# Designing a minibinder against a Maribacter racemase family protein

The target is an aspartate/glutamate racemase family protein from Maribacter. Its binding site is mostly helical, with a hydrophobic center bordered by charged side chains and polar loops. The binder has 86 residues, arranged as three helices and a C-terminal tail.

Target sequence: MTRVGVLGTTGTILAKVYPEVLSKYGIEVIQPSEDIQDLFVHPSIYDTRYGIKAFSNPVHQKAKENLSMAATYLSRKGAQAVILGCTEIPLAIQYEKIENSLIIDATTVLASALIRESKKMEQLV

Starting binder: MKKLELAFVDVYETQAKIAIKHLSKKGDPTEDFKEFLKILKKAKKKLKKKSSKKVKEEEAEEMIKEIKSHLKFFDENYPDVPVFNN

Structure prediction before any mutation:
């Protein structure tokens, strides 16, 4: 896996956190364009009428649709996986694939990795 | 897989450091993000198996719970921090 997309908060995207960190691991990161971030990602989290922070149980359909469009954009830019880079987006994107790209929740991957490592130590006894 | 797992810890560390820099510039307290960095350092050591301490499954589960709790706490209480809320 060498090319991934990321969906995250605007502050994280503007600071280029994922591109800079993941490049050290040989992973190219595709971030949303300014227009995709401003029109589809940011409002889906923060808009008081439909954003996940305002409506999360259930998540508003407009937030789901807009985040799925942003994930599709990243997939069509050649991302092999789309990383859900904040804790809100997994509430709206609960499927495992979009087109030919995997959906990866960063928090879930970290949790699974920590549990896996504890079980390896258990086996060494 | 292990590279991606470590990369995500590094992302959280980078976000926390950006938050600390932002809050320090404003003269605001930074202790919550410094505590998060300590938790992330422990998690990274576990993933690398560099720690000589035994780490049990219940400690791993508590570590995950702490990370998620911090992320939620930052989301709710630090609306002006760019990398967590803007």

All structures and binding effects described here are computed predictions, not measurements. Each step modifies the current lead, the best design up to that point.

## 1. N85L

Modeling suggests that the binder retains its affinity with N85L. In the tail, Asn85 hydrogen bonds to target Lys53 and has a backbone hydrogen bond with target Tyr46. Leucine makes neither, so these bonds appear dispensable. The change is not kept.

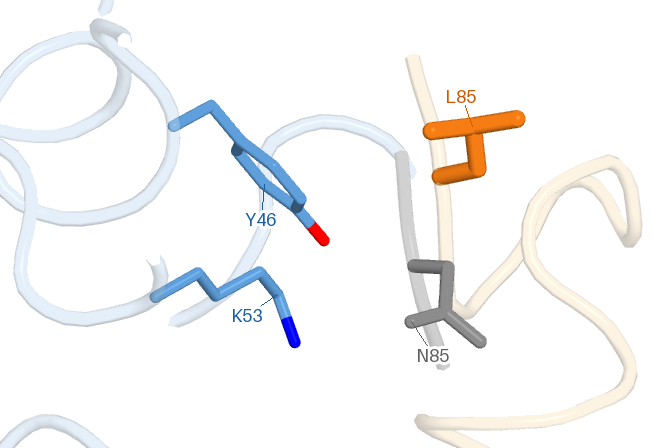
N85L beside target Tyr46 and Lys53, with the old side chain in gray, the new one in orange and target residues in blue. These views use one predicted model apiece and draw its polar contacts as dashes; the text counts only contacts that most of the models share.

## 2. I67L

The thing to know about I67L is that it leaves the predicted interaction about as strong as before. On helix 3, Ile67 only grazes target Leu110, whereas leucine rests against it. The closer fit brings no clear benefit, and the starting design remains the current lead.

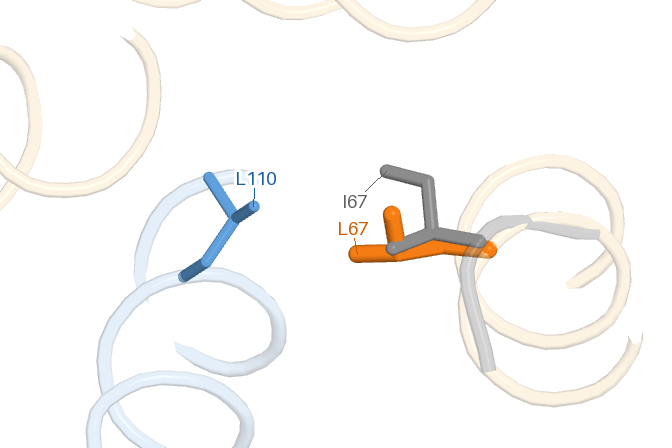
I67L beside target Leu110.

## 3. A7L, K53E and V83N

The binder with A7L, K53E and V83N is expected to bind less avidly than the current lead. Leu7 keeps alanine's contacts with target Leu22 and Tyr25, binder Glu53 has no lasting partner, and Asn83 adds contact with target Gly11 and Ala15. Elsewhere, helix 1 loses packing against target Tyr25 and Val17. The bulkier Leu7 may nudge that helix, but no change is isolated, and all are dropped.

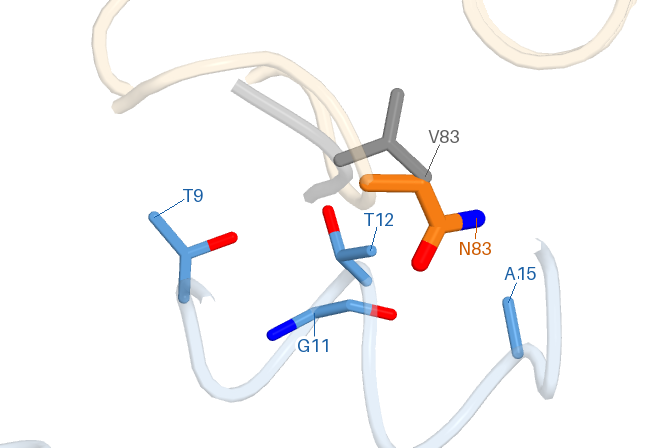
V83N with target Thr9, Gly11, Thr12 and Ala15.

## 4. F8L, F36V and V83A

With F8L, F36V and V83A, the binder loses modeled affinity. Phe8 on helix 1 sits among target Tyr18, Ile83, Ile104, Ala106 and Val109, and the smaller leucine no longer reaches Tyr18 or Ile104. Binder position 36 is off the interface, while Ala83 preserves the backbone hydrogen bond to target Thr12. An underfilled pocket is a plausible cause, though the other changes could contribute. None is kept.

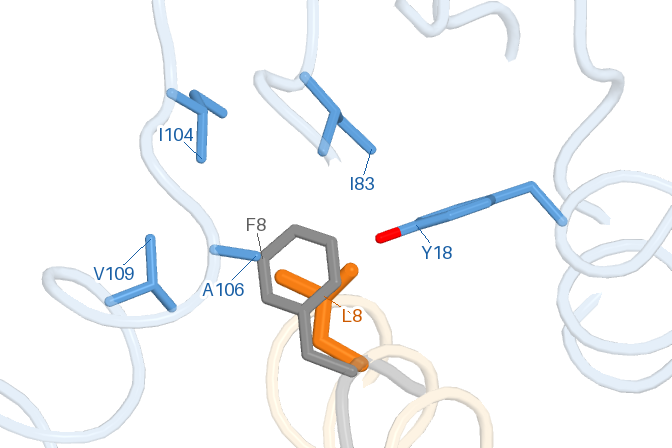
F8L among target Tyr18, Ile83, Ile104, Ala106 and Val109.

## 5. E57K, K68M and F84L

Together, E57K, K68M and F84L leave predicted binding about level. On helix 3, position 57 swaps one like-charge neighbor, target Glu122, for another, Lys119. Met68 lies against target Thr107 as lysine did, and tail position 84 gives up only faint contacts. The current lead stands.

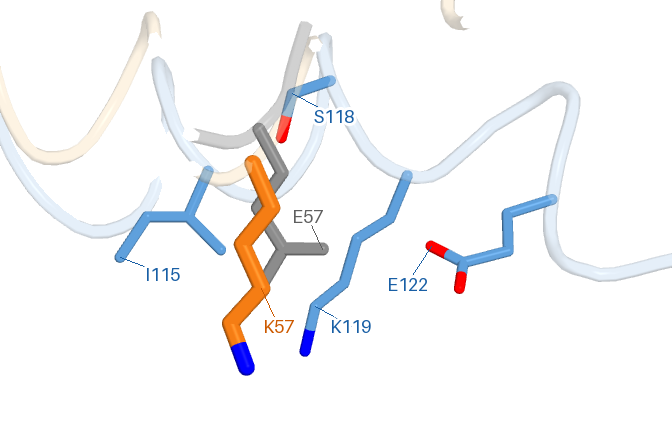
E57K near target Ile115, Ser118, Lys119 and Glu122.

## 6. K3L, V11N and N86L

The binder with K3L, V11N and N86L is predicted to bind far less avidly than the current lead. Leu3 still meets target Tyr25, and position 86 moves its backbone hydrogen bond from target Tyr46 to Thr87. Asn11 keeps valine's neighbors, target Val17, Tyr18 and Val21. Burying a polar amide there is probably costly, although it is not tested alone. The set is discarded.

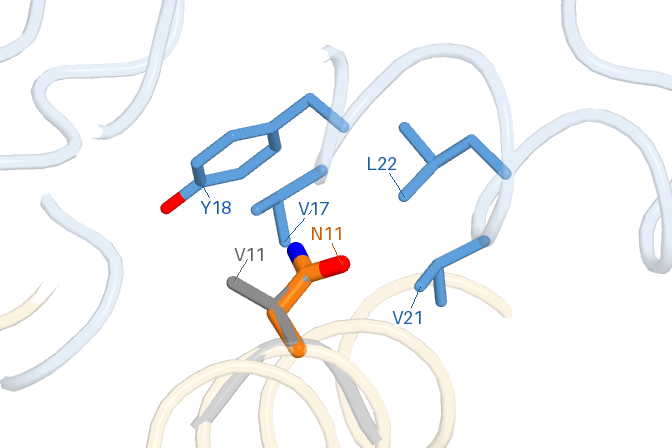
V11N among target Val17, Tyr18, Val21 and Leu22.

## 7. K56R

Modeling indicates that affinity holds steady with K56R. Both lysine and arginine at this loop position merely brush target Ser118, and the charge is the same. The change is not carried forward.

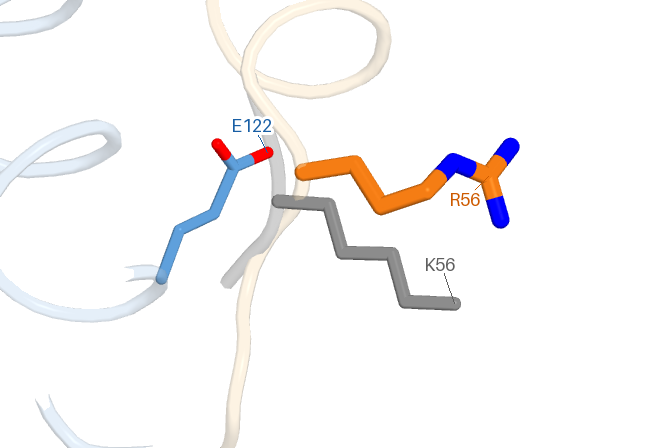
K56R with target Glu122.

## 8. V11I

V11I has little effect on the computed strength of the interaction. Isoleucine keeps target Val17, Tyr18 and Val21 and adds Leu22, but binder Ala7 loses Leu22 and binder Phe8 loses Tyr18. The extra carbon seems only to redistribute packing, and Val11 stays.

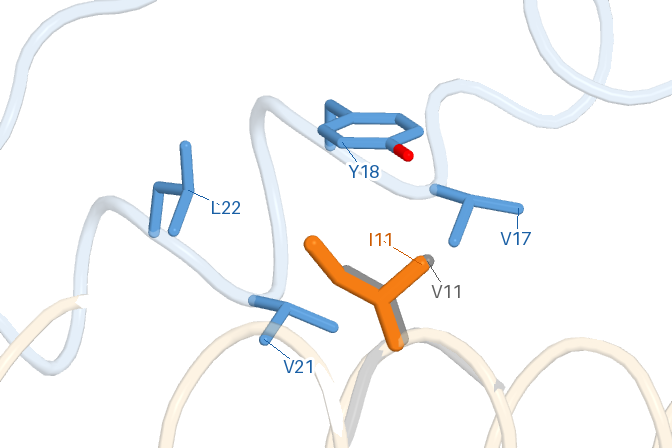
V11I among target Val17, Tyr18, Val21 and Leu22.

## 9. I64Y

The binder with I64Y is expected to bind about as avidly as the current lead. On helix 3, Ile64 touches target Ala111, Leu114 and Ile115. Tyrosine keeps Ala111 and reaches target Thr107, which binder Lys68 no longer contacts. Isoleucine's particular fit appears unnecessary, but the change is not adopted.

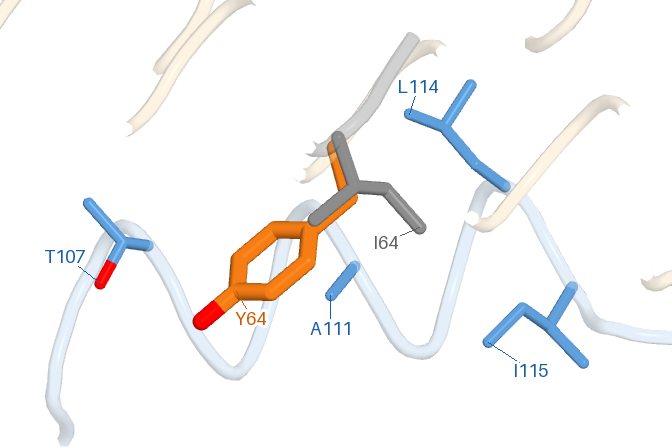
I64Y with target Thr107, Ala111, Leu114 and Ile115.

## 10. I67K

Modeling suggests that the binder loses affinity upon I67K. The side chain trades a glancing contact with target Leu110 for one with Ile115, and the binder shifts, loosening helix 1 from target Leu110, Val21 and Val17. Since leucine is tolerated here, a charge in hydrophobic surroundings is the likely problem. Ile67 stays.

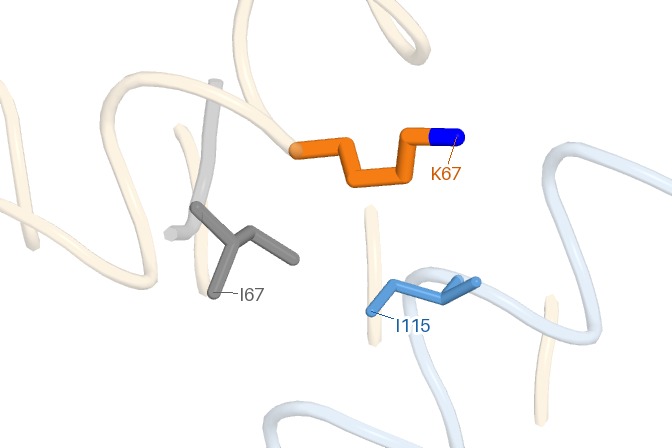
I67K near target Ile115, with the old binder superimposed on the new pose.

## 11. Q15M and E76D

Q15M and E76D together strengthen the predicted interaction. On helix 1, Met15 replaces glutamine's hydrogen bond to target Thr12 with nonpolar contact and still meets target Val17. On helix 3, Glu76 has no steady partner, whereas Asp76 forms a salt bridge with target Lys53, despite lying near the target's like-charged Glu88. Either change could account for the gain, and both enter the current lead.

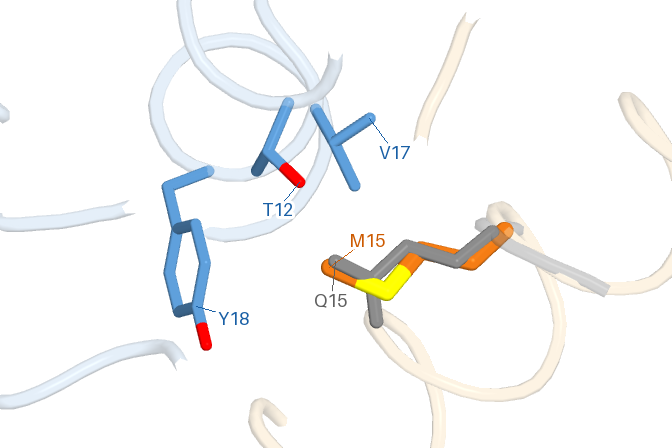
Q15M with target Thr12, Val17 and Tyr18.

## 12. E5L, K56T and F73Y

The binder with E5L, K56T and F73Y is predicted to bind much less avidly than the current lead. On helix 1, Leu5 keeps target Ala113 and adds Val109, but forfeits glutamate's salt bridge to Arg116. Thr56 gains a backbone hydrogen bond to target Ser118, and position 73 stays off the interface. Binder Phe8, Lys46 and Leu47 also lose some packing. The missing salt bridge is a reasonable but unproven suspect. All three changes are dropped.

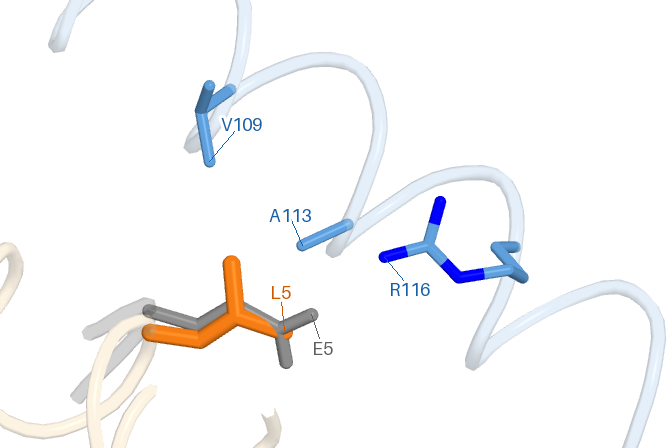
E5L with target Val109, Ala113 and Arg116.

## 13. V9A and I67L

With V9A and I67L, modeled affinity falls sharply. Val9 on helix 1 covers target Leu110, which alanine scarcely reaches, while Leu67 makes closer contact with target Thr107 and Leu110. I67L alone is neutral in step 2, which points toward V9A, though that comparison uses an earlier lead. Neither is kept.

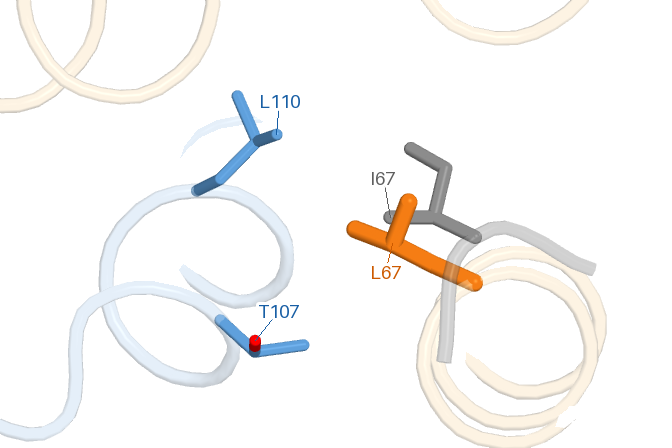
I67L with target Thr107 and Leu110.

## 14. I64G

The thing to know about I64G is that it is predicted to strengthen binding. Ile64 now lies against target Leu110, Ala111 and Leu114, and glycine leaves only slight contact with the latter two. Farther along helix 3, binder Lys72 gains a salt bridge with target Glu88. The helix may settle differently, but the local contacts do not explain the gain. Gly64 joins the current lead.

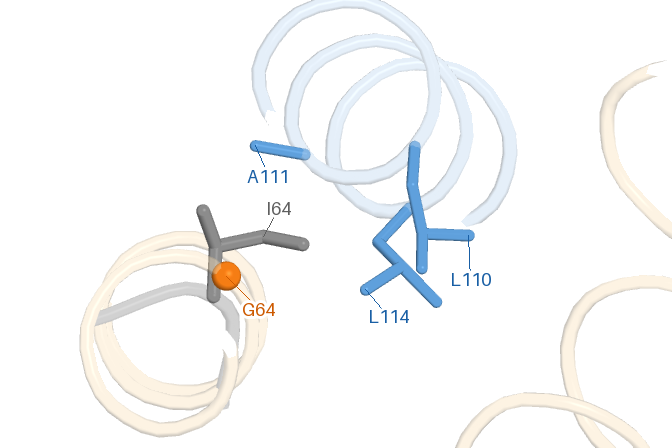
I64G with target Leu110, Ala111 and Leu114.

## 15. E57K and F84W

The binder with E57K and F84W is expected to bind far less avidly than the current lead. Glu57 by now touches target Ile115 and forms a salt bridge with Lys119, and lysine exchanges both for a backbone hydrogen bond to Ser118. Trp84, like phenylalanine, only skims target Thr9 and Tyr46. The bridge from binder Lys72 to target Glu88 also disappears. Poorer charge pairing may contribute, but so may tryptophan's bulk. Both changes are discarded.

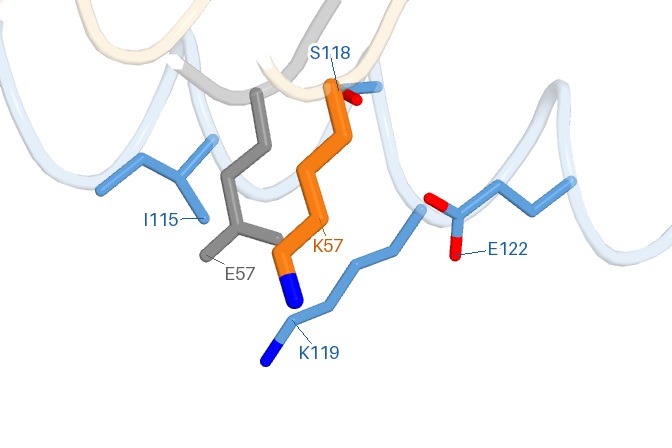
E57K with target Ile115, Ser118, Lys119 and Glu122.

## 16. S51A, K56T and E57V

Modeling suggests that the binder gains affinity with S51A, K56T and E57V. Val57 gives up the salt bridge but nestles against target Ser118, Lys119 and Glu122, with a backbone hydrogen bond to Glu122. That bridge therefore seems replaceable. Binder Thr56 and Val55 gain backbone hydrogen bonds to target Ser118, while loop position 51 remains out of contact. The contributions cannot be separated, and all three changes are carried forward.

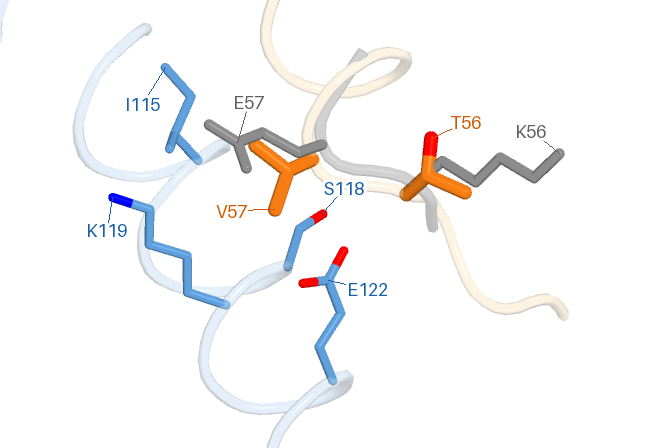
E57V and K56T with target Ile115, Ser118, Lys119 and Glu122.

## 17. T14L and K46L

T14L and K46L together strengthen the computed interaction. On helix 1, Leu14 keeps target Val17 and Val21 and adds Glu20. On helix 2, Leu46 keeps target Leu114 and Glu117, trading its contact and hydrogen bond with Ser118 for contact with Met121. Both leucines plausibly extend the hydrophobic interface at its edges, though neither is tested alone. Both are kept.

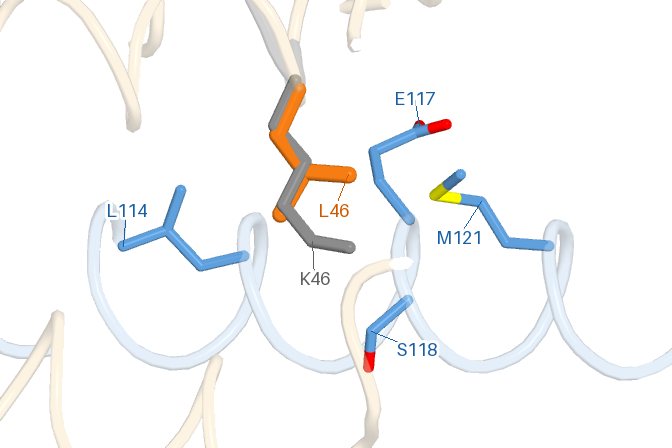
K46L with target Leu114, Glu117, Ser118 and Met121.

## The final design

The best design comes from step 17 and carries T14L, Q15M, K46L, S51A, K56T, E57V, I64G and E76D. It is predicted to bind far better than the start, and its interface is modeled with confidence.

Final binder: MKKLELAFVDVYELMAKIAIKHLSKKGDPTEDFKEFLKILKKAKKLLKKKASKKVTVEEAEEMGKEIKSHLKFFDDNYPDVPVFNN

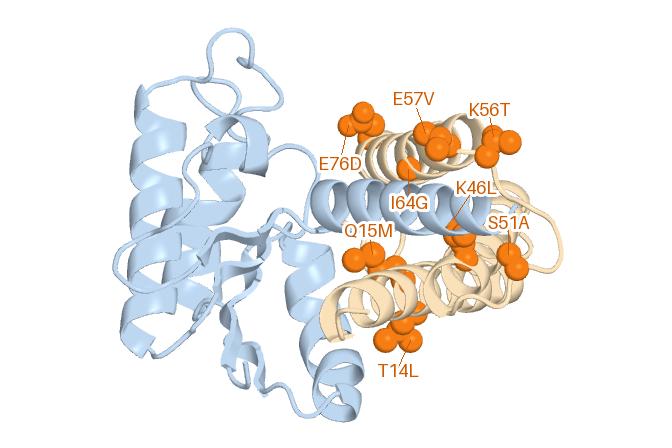
The final complex, with the target in pale blue, the binder in pale orange and side chains that differ from the start as orange spheres.

## What this target wants

The predictions favor a hydrophobic face on binder helix 1: aromatic Phe8 in the pocket by target Tyr18 and Ile104, Val9 over target Leu110, and valine or isoleucine at position 11. Glu5 flanks this face and pairs with target Arg116. Binder Ala43, Leu47, Ala60 and Met63 surround target Leu114, and position 67 suits isoleucine or leucine. Position 64 needs no bulk, with glycine faring best of the residues tried.

Toward the edges, the favored designs carry nonpolar Leu14, Met15, Leu46 and Val57, along with Asp76 opposite target Lys53, although each arrives with other changes. No step that alters the tail improves predicted binding.

The predictions argue most directly against lysine at binder position 67. Less certainly, since the evidence comes from combined changes, they favor avoiding smaller side chains at 8 and 9, a polar one at 11, extra bulk at 7 and loss of the acid at 5.